# Minibinder variants against a DUF5615 domain

The target was a DUF5615 domain-containing protein, and the sequence used may be a single domain of it. Its site combined a strand available for backbone pairing with a neighbouring helical surface. The binder was a 69-residue minibinder.

Target sequence: MRLLFDQNLSFKLCQMIGDLFPDSSHVGSHGLSEVPDRALWEFAKANGFAIVTQDVDLAELAGLLGSPPKVIWLRAGNQTTAMIADLLRRHAPTIQSFEGDDSTACLEIY

Starting binder: GIIFRQTEKGFTYTLEKLSNNQFILRLIFPDGKIVDMIIVEDEDQPDPDEVAKQKLIAISRRVIKKALQ

The two are predicted to dock like this:
Amino acid sequence: MRLLFDQNLSFKLCQMIGDLFPDSSHVGSHGLSEVPDRALWEFAKANGFAIVTQDVDLAELAGLLGSPPKVIWLRAGNQTTAMIADLLRRHAPTIQSFEGDDSTACLEIY
Amino acid sequence: GIIFRQTEKGFTYTLEKLSNNQFILRLIFPDGKIVDMIIVEDEDQPDPDEVAKQKLIAISRRVIKKALQ
């Protein structure tokens, strides 16, 4: 699964979890830092990314439109980049199972 | 098992409990489209069923509102 990190997440996550999620990227690398949520959603769909976000609006968009793309919704809070990397690492088996589930559009983790 | 179900404006949304802290939120559209979301609550949450239910209701109502615009 290739991850696309939202504007509010650090681009450093790409390298920090690259052993588990190779070819992951950040919205800033694609000029997508200030686009509407629907445009980000369509880009991720077209390019085979799962979106990683703290924004409930993207989780709701997944509820409205379904998958693909898949959305990984991080529980809101004061999380450091290191804590987010650890969260993704701890849930990597669940995220991999989620990728294979055609009916599930969104996974919340904390 | 399904622990909560509600119908609103032709949509049906259900909460299914998978474990003490894991749930499936299912939204069924009037045309039969189904979208699922997996929710993981804090294992230390004293009332995870109620928290998940409120999350389902909030998300479902916002999705329904957007779908009907």
């Amino acid at each position: 699964m290739r991850l696309l990190f939202d504007q509010n997440l650090s681009f450093k996550l790409c390298q920090m979890i690259g052993d588990l999620f190779p070819d992951s990227s950040h919205v800033g690398s694609h000029g997508l830092s200030e686009v509407p949520d629907r445009a980000l959603w369509e880009f991720a769909k077209a390019n085979g990314f799962a979106i990683v976000t703290q924004d409930v609006d993207l989780a709701e968009l997944a509820g409205l439109l379904g998958s693909p793309p898949k959305v990984i919704w991080l529980r809101a809070g004061n999380q450091t980049t290191a804590m987010i990397a650890d969260l993704l690492r701890r849930h990597a088996p669940t995220i991999q199972s989620f990728e294979g589930d055609d009916s599930t559009a969104c996974l919340e983790i904390y | 098992g399904i622990i909560f179900r509600q119908t609103e404006k032709g949509f049906t949304y259900t909460l299914e409990k998978l474990s003490n802290n894991q749930f499936i939120l299912r939204l069924i559209f009037p045309d039969g489209k189904i979208v699922d979301m997996i929710i993981v609550e804090d294992e230390d949450q004293p009332d995870p069923d109620e928290v998940a239910k409120q999350k389902l209701i909030a998300i479902s109502r916002r999705v329904i509102k957007k779908a009907l615009q």

All structures and outcomes here came from prediction rather than measurement.

In the starting model, the binder's fourth strand ran along target A105 to E108, while its helix lay across target E60, G63 and L64. Each step made substitutions in the reference, meaning the best design so far, and was compared with it.

## The helical surface and the paired strands

Step 1 made R62H in the binder helix, where the arginine had rested against target E60 and formed a salt bridge with it. In the presence of R62H, predicted binding appeared greatly diminished, and the start remained the reference. The variant could not be placed reliably on the target. Histidine is shorter and mostly neutral, so it probably could not sustain the charge pair.

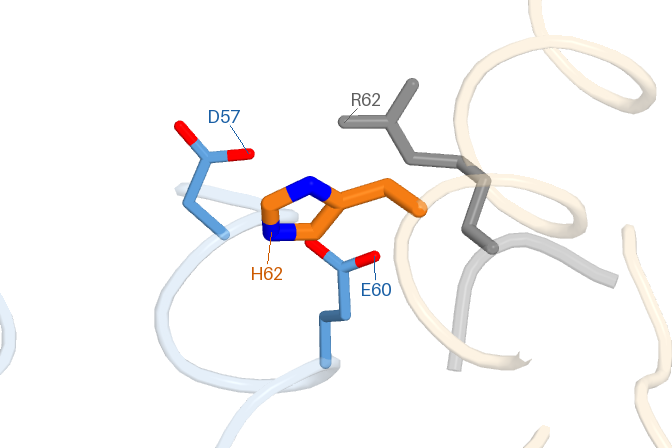
Binder R62H near target D57 and E60, with the old side chain gray, the new one orange and target residues blue. Each close-up shows one of several predicted models, with close polar atoms joined by dashes; the text counts only contacts that most of the models share.

Step 2 made I38Y/D42S. Binder I38, on the fourth strand, had touched target T104 and L107 and shared backbone hydrogen bonds with target C106 and E108. Binder D42, in the following loop, had lain against target Y110. It seemed that the pair left predicted affinity lower, and it was dropped. No dependable pose emerged. Tyrosine may have crowded the paired strands, but its effect was not separated from the serine's.

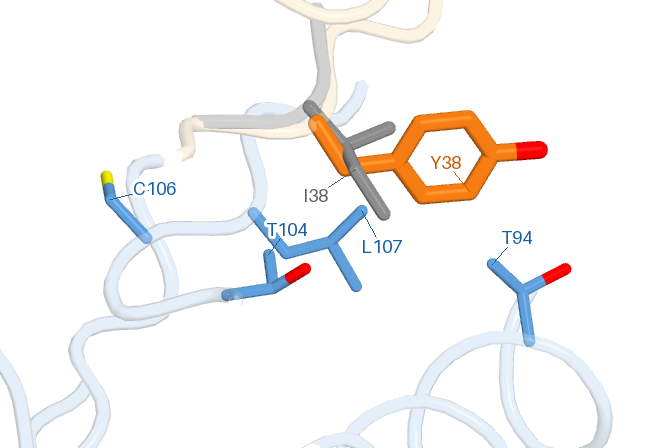
Binder I38Y beside target T94, T104, C106 and L107.

Step 3 made F29Y on the binder's third strand, where the phenylalanine had contacted target L64. Predicted affinity was logged as much worse, and F29 stayed. The model gave no trustworthy placement. Tyrosine adds only a hydroxyl, which suggested that this nonpolar contact had little room for one or no hydrogen-bond partner to offer it.

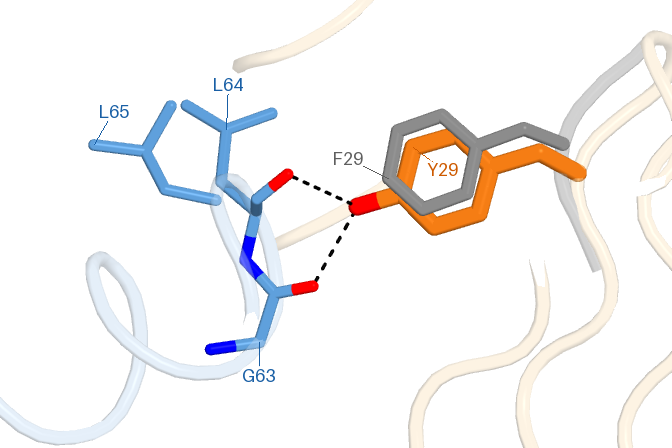
Binder F29Y beside target G63, L64 and L65.

Step 4 made I38L/D42P, again replacing the isoleucine beside target T104 and L107 and the aspartate beside target Y110. With the reference as the baseline, the pair raised predicted affinity, and both substitutions were carried forward. Binder L38 kept the backbone bonds and the target L107 contact, while P42 rested on target Y110. Elsewhere, binder I59 traded target W73 for E60, binder R62 reached target V56, and binder E41 no longer sat near the like-charged target E108. A stiffer loop or reduced repulsion may have helped, though neither substitution was tested alone.

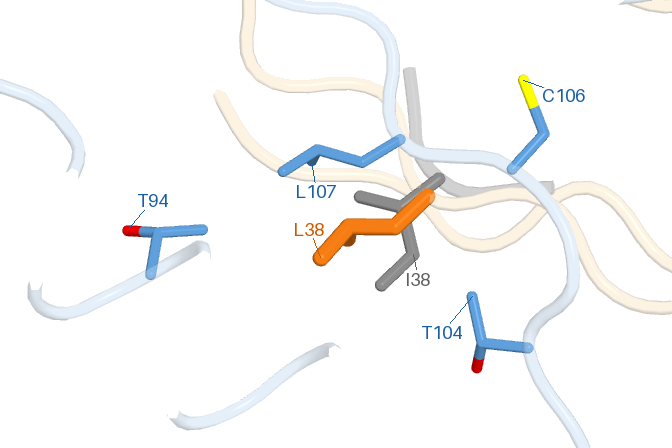
Binder I38L beside target T94, T104, C106 and L107.

Step 5 made L27D/F29V on the third strand, where binder L27 had grazed target G63 and binder F29 had met target L64. With this pair, the modelled complex seemed far more loosely bound, and the reference stood. No reliable pose was available. A carboxylate in a nonpolar setting or a shortened reach toward target L64 could each have been responsible.

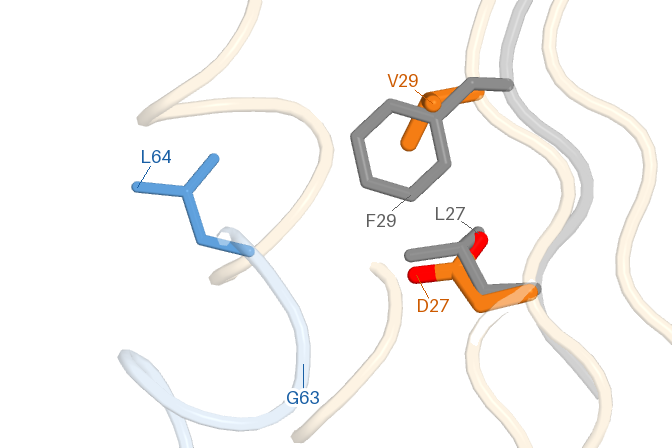
Binder L27D/F29V near target G63 and L64, with the variant laid onto the earlier design's pose.

Step 6 made I39L on the fourth strand, where the isoleucine had leaned on target E108. This substitution in the binder was predicted to raise affinity, and it joined the reference. Leucine touched the same residue, so the contacts did not explain the gain. Moving the side-chain branch away from the backbone may have eased the local fit.

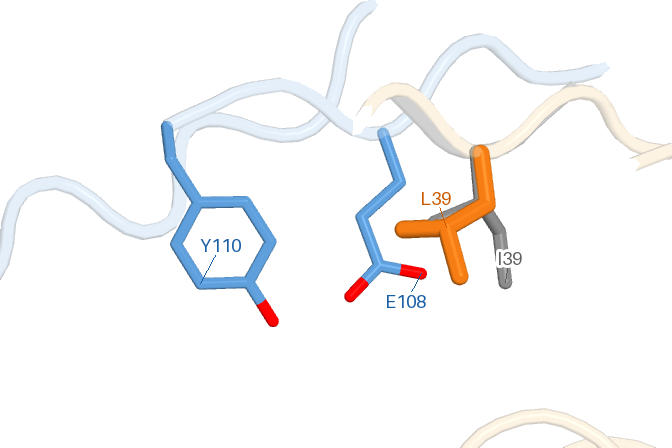
Binder I39L beside target E108 and Y110.

Step 7 made F29V/K66G. Both binder residues had touched target L64, and K66, in the helix, had also formed a salt bridge with target E60. In the presence of the pair, predicted binding appeared sharply diminished, and neither was kept. The binder's placement became uncertain. Both substitutions removed side-chain bulk near target L64, and glycine may also have loosened the helix.

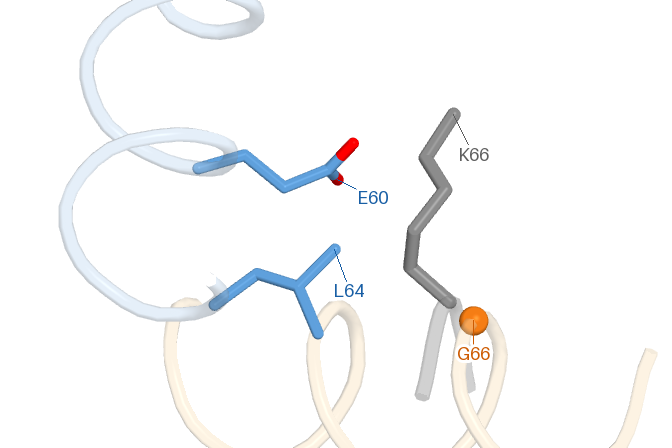
Binder K66G near target E60 and L64, with the variant superimposed on the earlier design's pose.

Step 8 made K33A/L39N on the fourth strand. Binder K33 had hydrogen-bonded to the backbone of target L64, and binder L39 had contacted target E108. It seemed that the pair left predicted affinity much lower, so it was set aside. The binder adopted a different pose, with A33 just brushing target R90 and N39 grazing target S103 and T104. Weakening two separate points along the strand may have let it slip.

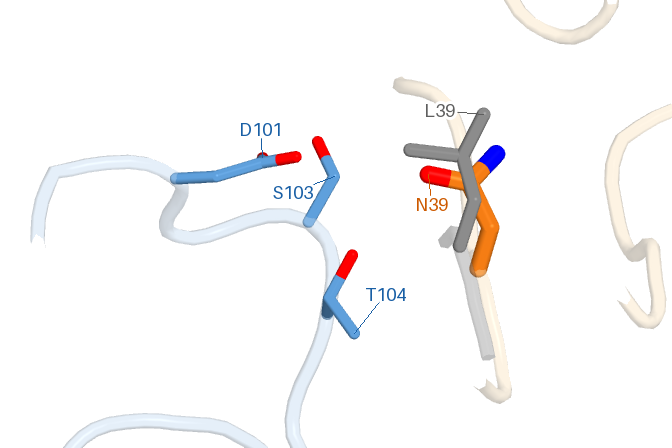
Binder L39N near target D101, S103 and T104, with the old binder laid onto the new pose.

## Between the target's helix and strand

Step 9 made L25Q on the binder's third strand, where the leucine had made no consistent target contact. Predicted affinity was logged as greatly improved, and this variant became the reference. Binder Q25 only skimmed target E108, too little to explain so large a change. A polar amide may have suited the surroundings of that carboxylate better, or the effect may have arisen within the binder's fold.

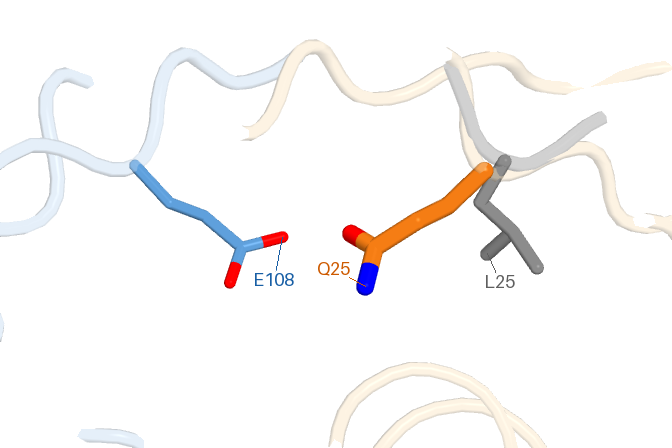
Binder L25Q near target E108.

Step 10 made I59Y in the binder helix, where the isoleucine had sat against target E60. Relative to the reference, I59Y lowered predicted affinity and was not retained. The tyrosine contacted target A59 and W73 and hydrogen-bonded to the backbone of target A59 and G63, but binder K66 lost touch with target E60. Fitting the ring may have displaced the helix enough to outweigh the added bonds.

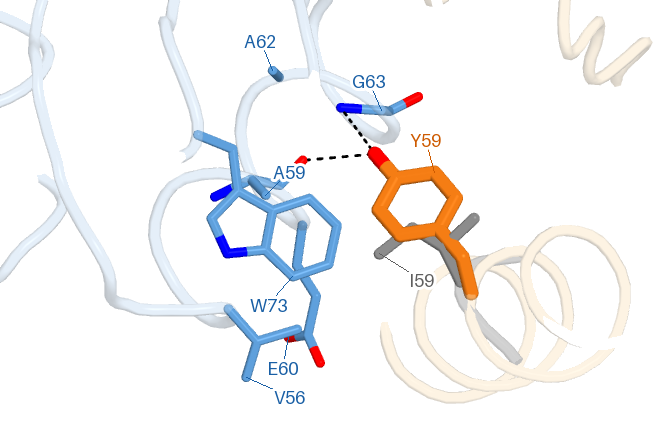
Binder I59Y among target V56, A59, E60, G63 and W73.

Step 11 made L27F/M37W. Binder L27 had lightly touched target G63, and binder M37, on the fourth strand, had rested on target C106. With both rings present, the modelled complex seemed much more loosely bound, and the reference was unchanged. Binder F27 settled against target G63 and binder W37 spanned target A59, G63, W73 and C106, while binder V63 lost target L64. The combined bulk may have wedged the surfaces apart.

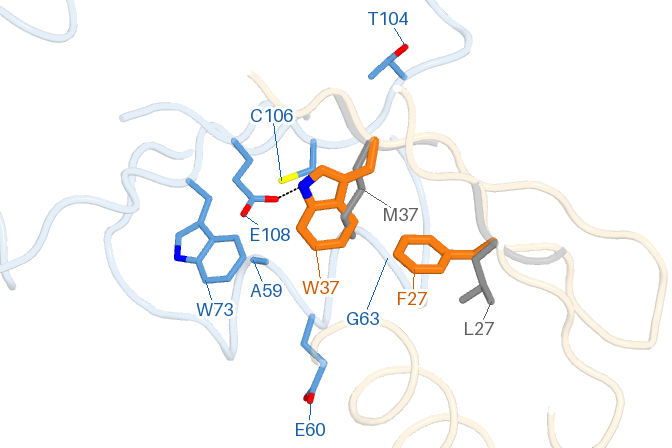
Binder L27F/M37W among target A59, G63, W73 and C106.

Step 12 made M37Y/V40N on the fourth strand. Binder M37 had touched target C106, while binder V40 had contacted target I109 and paired through its backbone with target E108. These substitutions were expected to lower affinity and were dropped. Binder Y37 touched target A59, G63, C106 and E108, hydrogen-bonding to the backbone of the first two. Binder N40 kept the pairing but met target H91 instead of I109. Losing that nonpolar contact may have outweighed the additions.

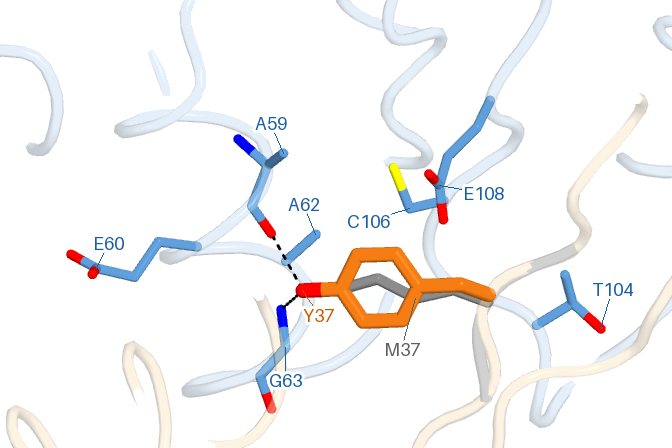
Binder M37Y among target A59, G63, C106 and E108.

## The target's terminal strand and the interface rim

Step 13 made P42I in the binder loop, where proline had lain on target Y110. In the presence of P42I, predicted binding appeared diminished, so proline stayed. Isoleucine still touched target Y110, and binder V40 gained a backbone bond to that residue, but binder K55 lost its hydrogen bond there. Proline's value probably lay in shaping the loop as well as in covering the ring.

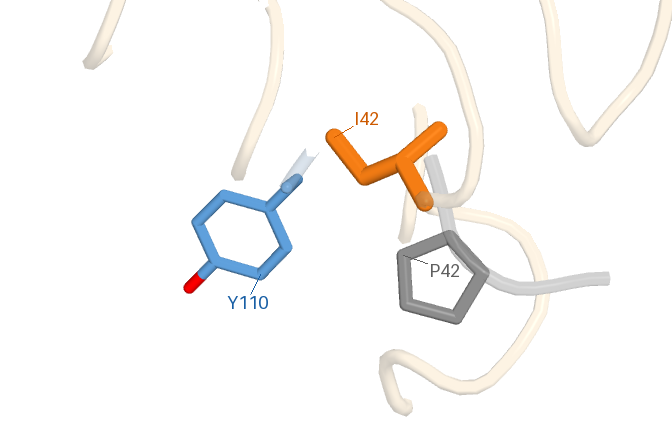
Binder P42I beside target Y110.

Step 14 made K55W in the binder helix. The lysine had touched and hydrogen-bonded to target Y110 while lying near the like-charged target R75. It seemed that K55W left predicted affinity lower, and it was not kept. Tryptophan lay against target W73 and R75 and hydrogen-bonded to target E108. Other binder residues picked up target Y110, but binder V40 lost target I109. The rearrangement may have cost more than relieving the repulsion gained.

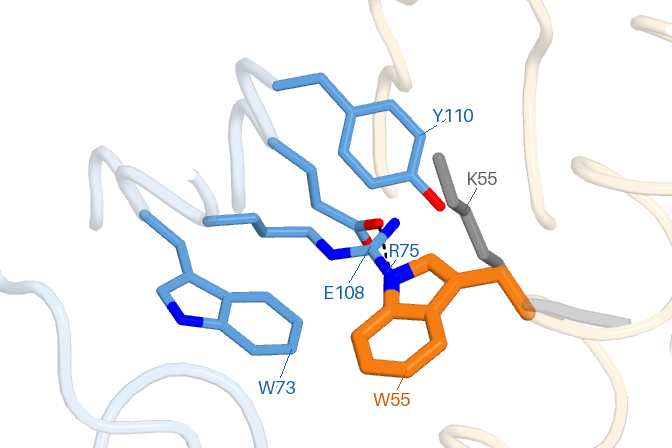
Binder K55W among target W73, R75, E108 and Y110.

Step 15 made V40N alone, replacing the valine that had touched target I109 and paired with target E108. Predicted affinity was logged as much worse, and valine stayed. The backbone bond survived, but the target I109 contact vanished and binder K55 no longer rested on target Y110. This position apparently needed a nonpolar side chain. The milder loss in step 12 suggested that M37Y had partly compensated there.

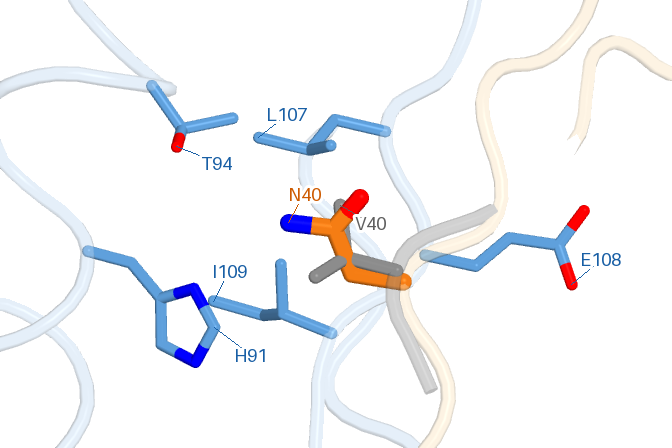
Binder V40N among target H91, L107, E108 and I109.

Step 16 made D36R on the fourth strand, where the aspartate had shared a backbone hydrogen bond with target A105. With D36R, the modelled complex seemed about as tightly bound, and the reference kept D36. Arginine preserved that bond, formed a salt bridge with target D101 and hydrogen-bonded to target S103 and T104. These contacts may only have repaid the cost of ordering a long side chain and stripping away its water.

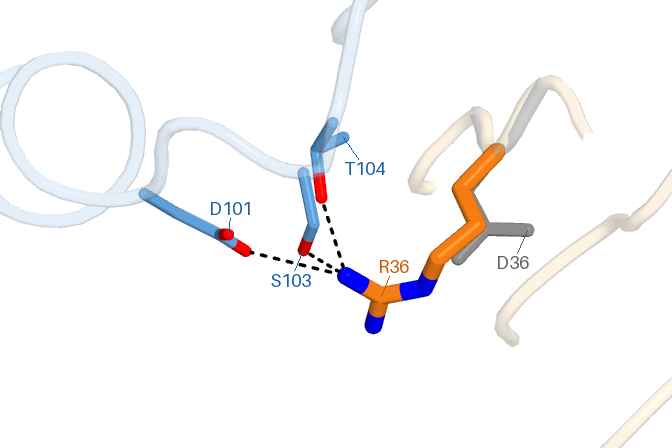
Binder D36R beside target D101, S103 and T104.

Step 17 made L39N alone, at the leucine lying against target E108. This substitution in the binder was expected to lower affinity, and leucine was retained. Asparagine still touched target E108, so the contacts offered no explanation, although reduced nonpolar surface was a plausible cause. The larger loss in step 8 hinted that K33A had also mattered, but the references differed.

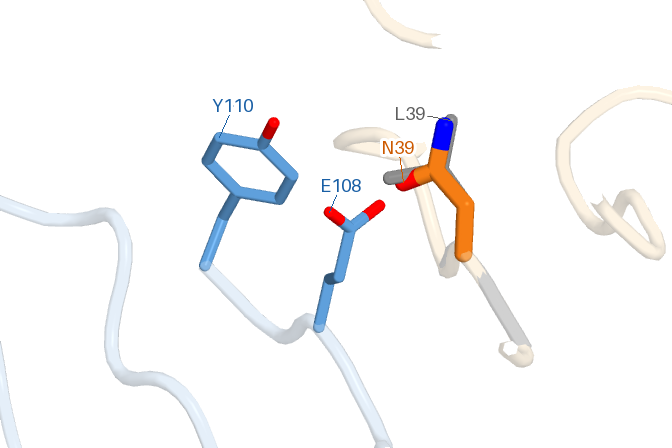
Binder L39N beside target E108 and Y110.

Step 18 made L39F/K66I, where binder L39 had touched target E108 and binder K66 had lain across target E60 and L64. In the presence of the pair, predicted binding appeared greatly diminished, and the reference stood. Binder F39 kept its contact, but I66 scarcely reached either of the lysine's partners. Binder R62 lost target V56, while binder D36 gained target S103 and T104. A weaker hold on the target helix was one possible cause, though the phenylalanine could also have contributed.

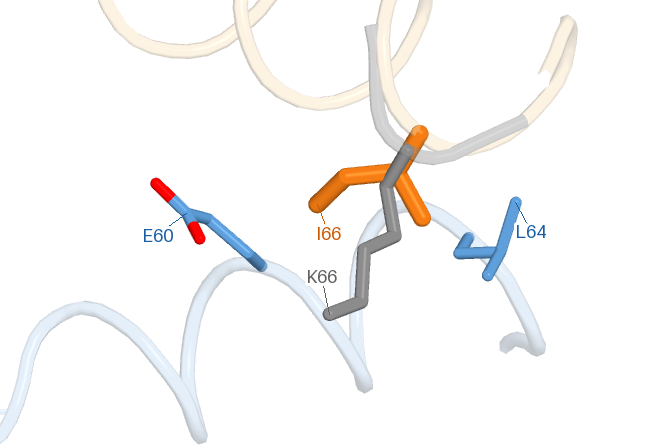
Binder K66I near target E60 and L64.

## The whole interface

The best design overall was the step 9 variant, which carried L25Q/I38L/I39L/D42P and ranked far above the start in predicted binding.

Final binder: GIIFRQTEKGFTYTLEKLSNNQFIQRLIFPDGKIVDMLLVEPEDQPDPDEVAKQKLIAISRRVIKKALQ

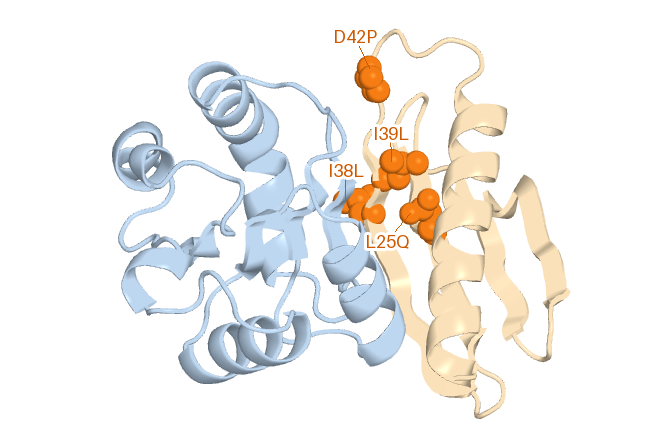
The final complex, with the target pale blue, the binder pale orange and side chains that differ from the start as orange spheres.

The predictions favored a binder strand whose positions 36, 38 and 40 paired through the backbone with target A105, C106 and E108. Moderate nonpolar side chains lined it, with binder M37 on target C106, L38 on target L107, L39 on target E108 and V40 on target I109. Position 36 accepted either aspartate or arginine. Near the target's terminus, the preferred binder residues were proline at 42 and lysine at 55. Glutamine at 25 was strongly favored over leucine despite little direct contact.

On the target helix, the predictions favored phenylalanine at binder position 29 against target L64, arginine at 62 against target E60, and isoleucine over tyrosine at 59. Binder K33, V35, V63 and K66 completed this patch, though none was varied alone.

The single substitutions most disfavored were F29Y, V40N and R62H, followed by L39N, P42I, K55W and I59Y. Larger aromatic residues often added contacts, yet no variant that introduced one outranked its reference. The predictions instead favored keeping the paired strands, their nonpolar contacts and the salt bridge to target E60 intact together.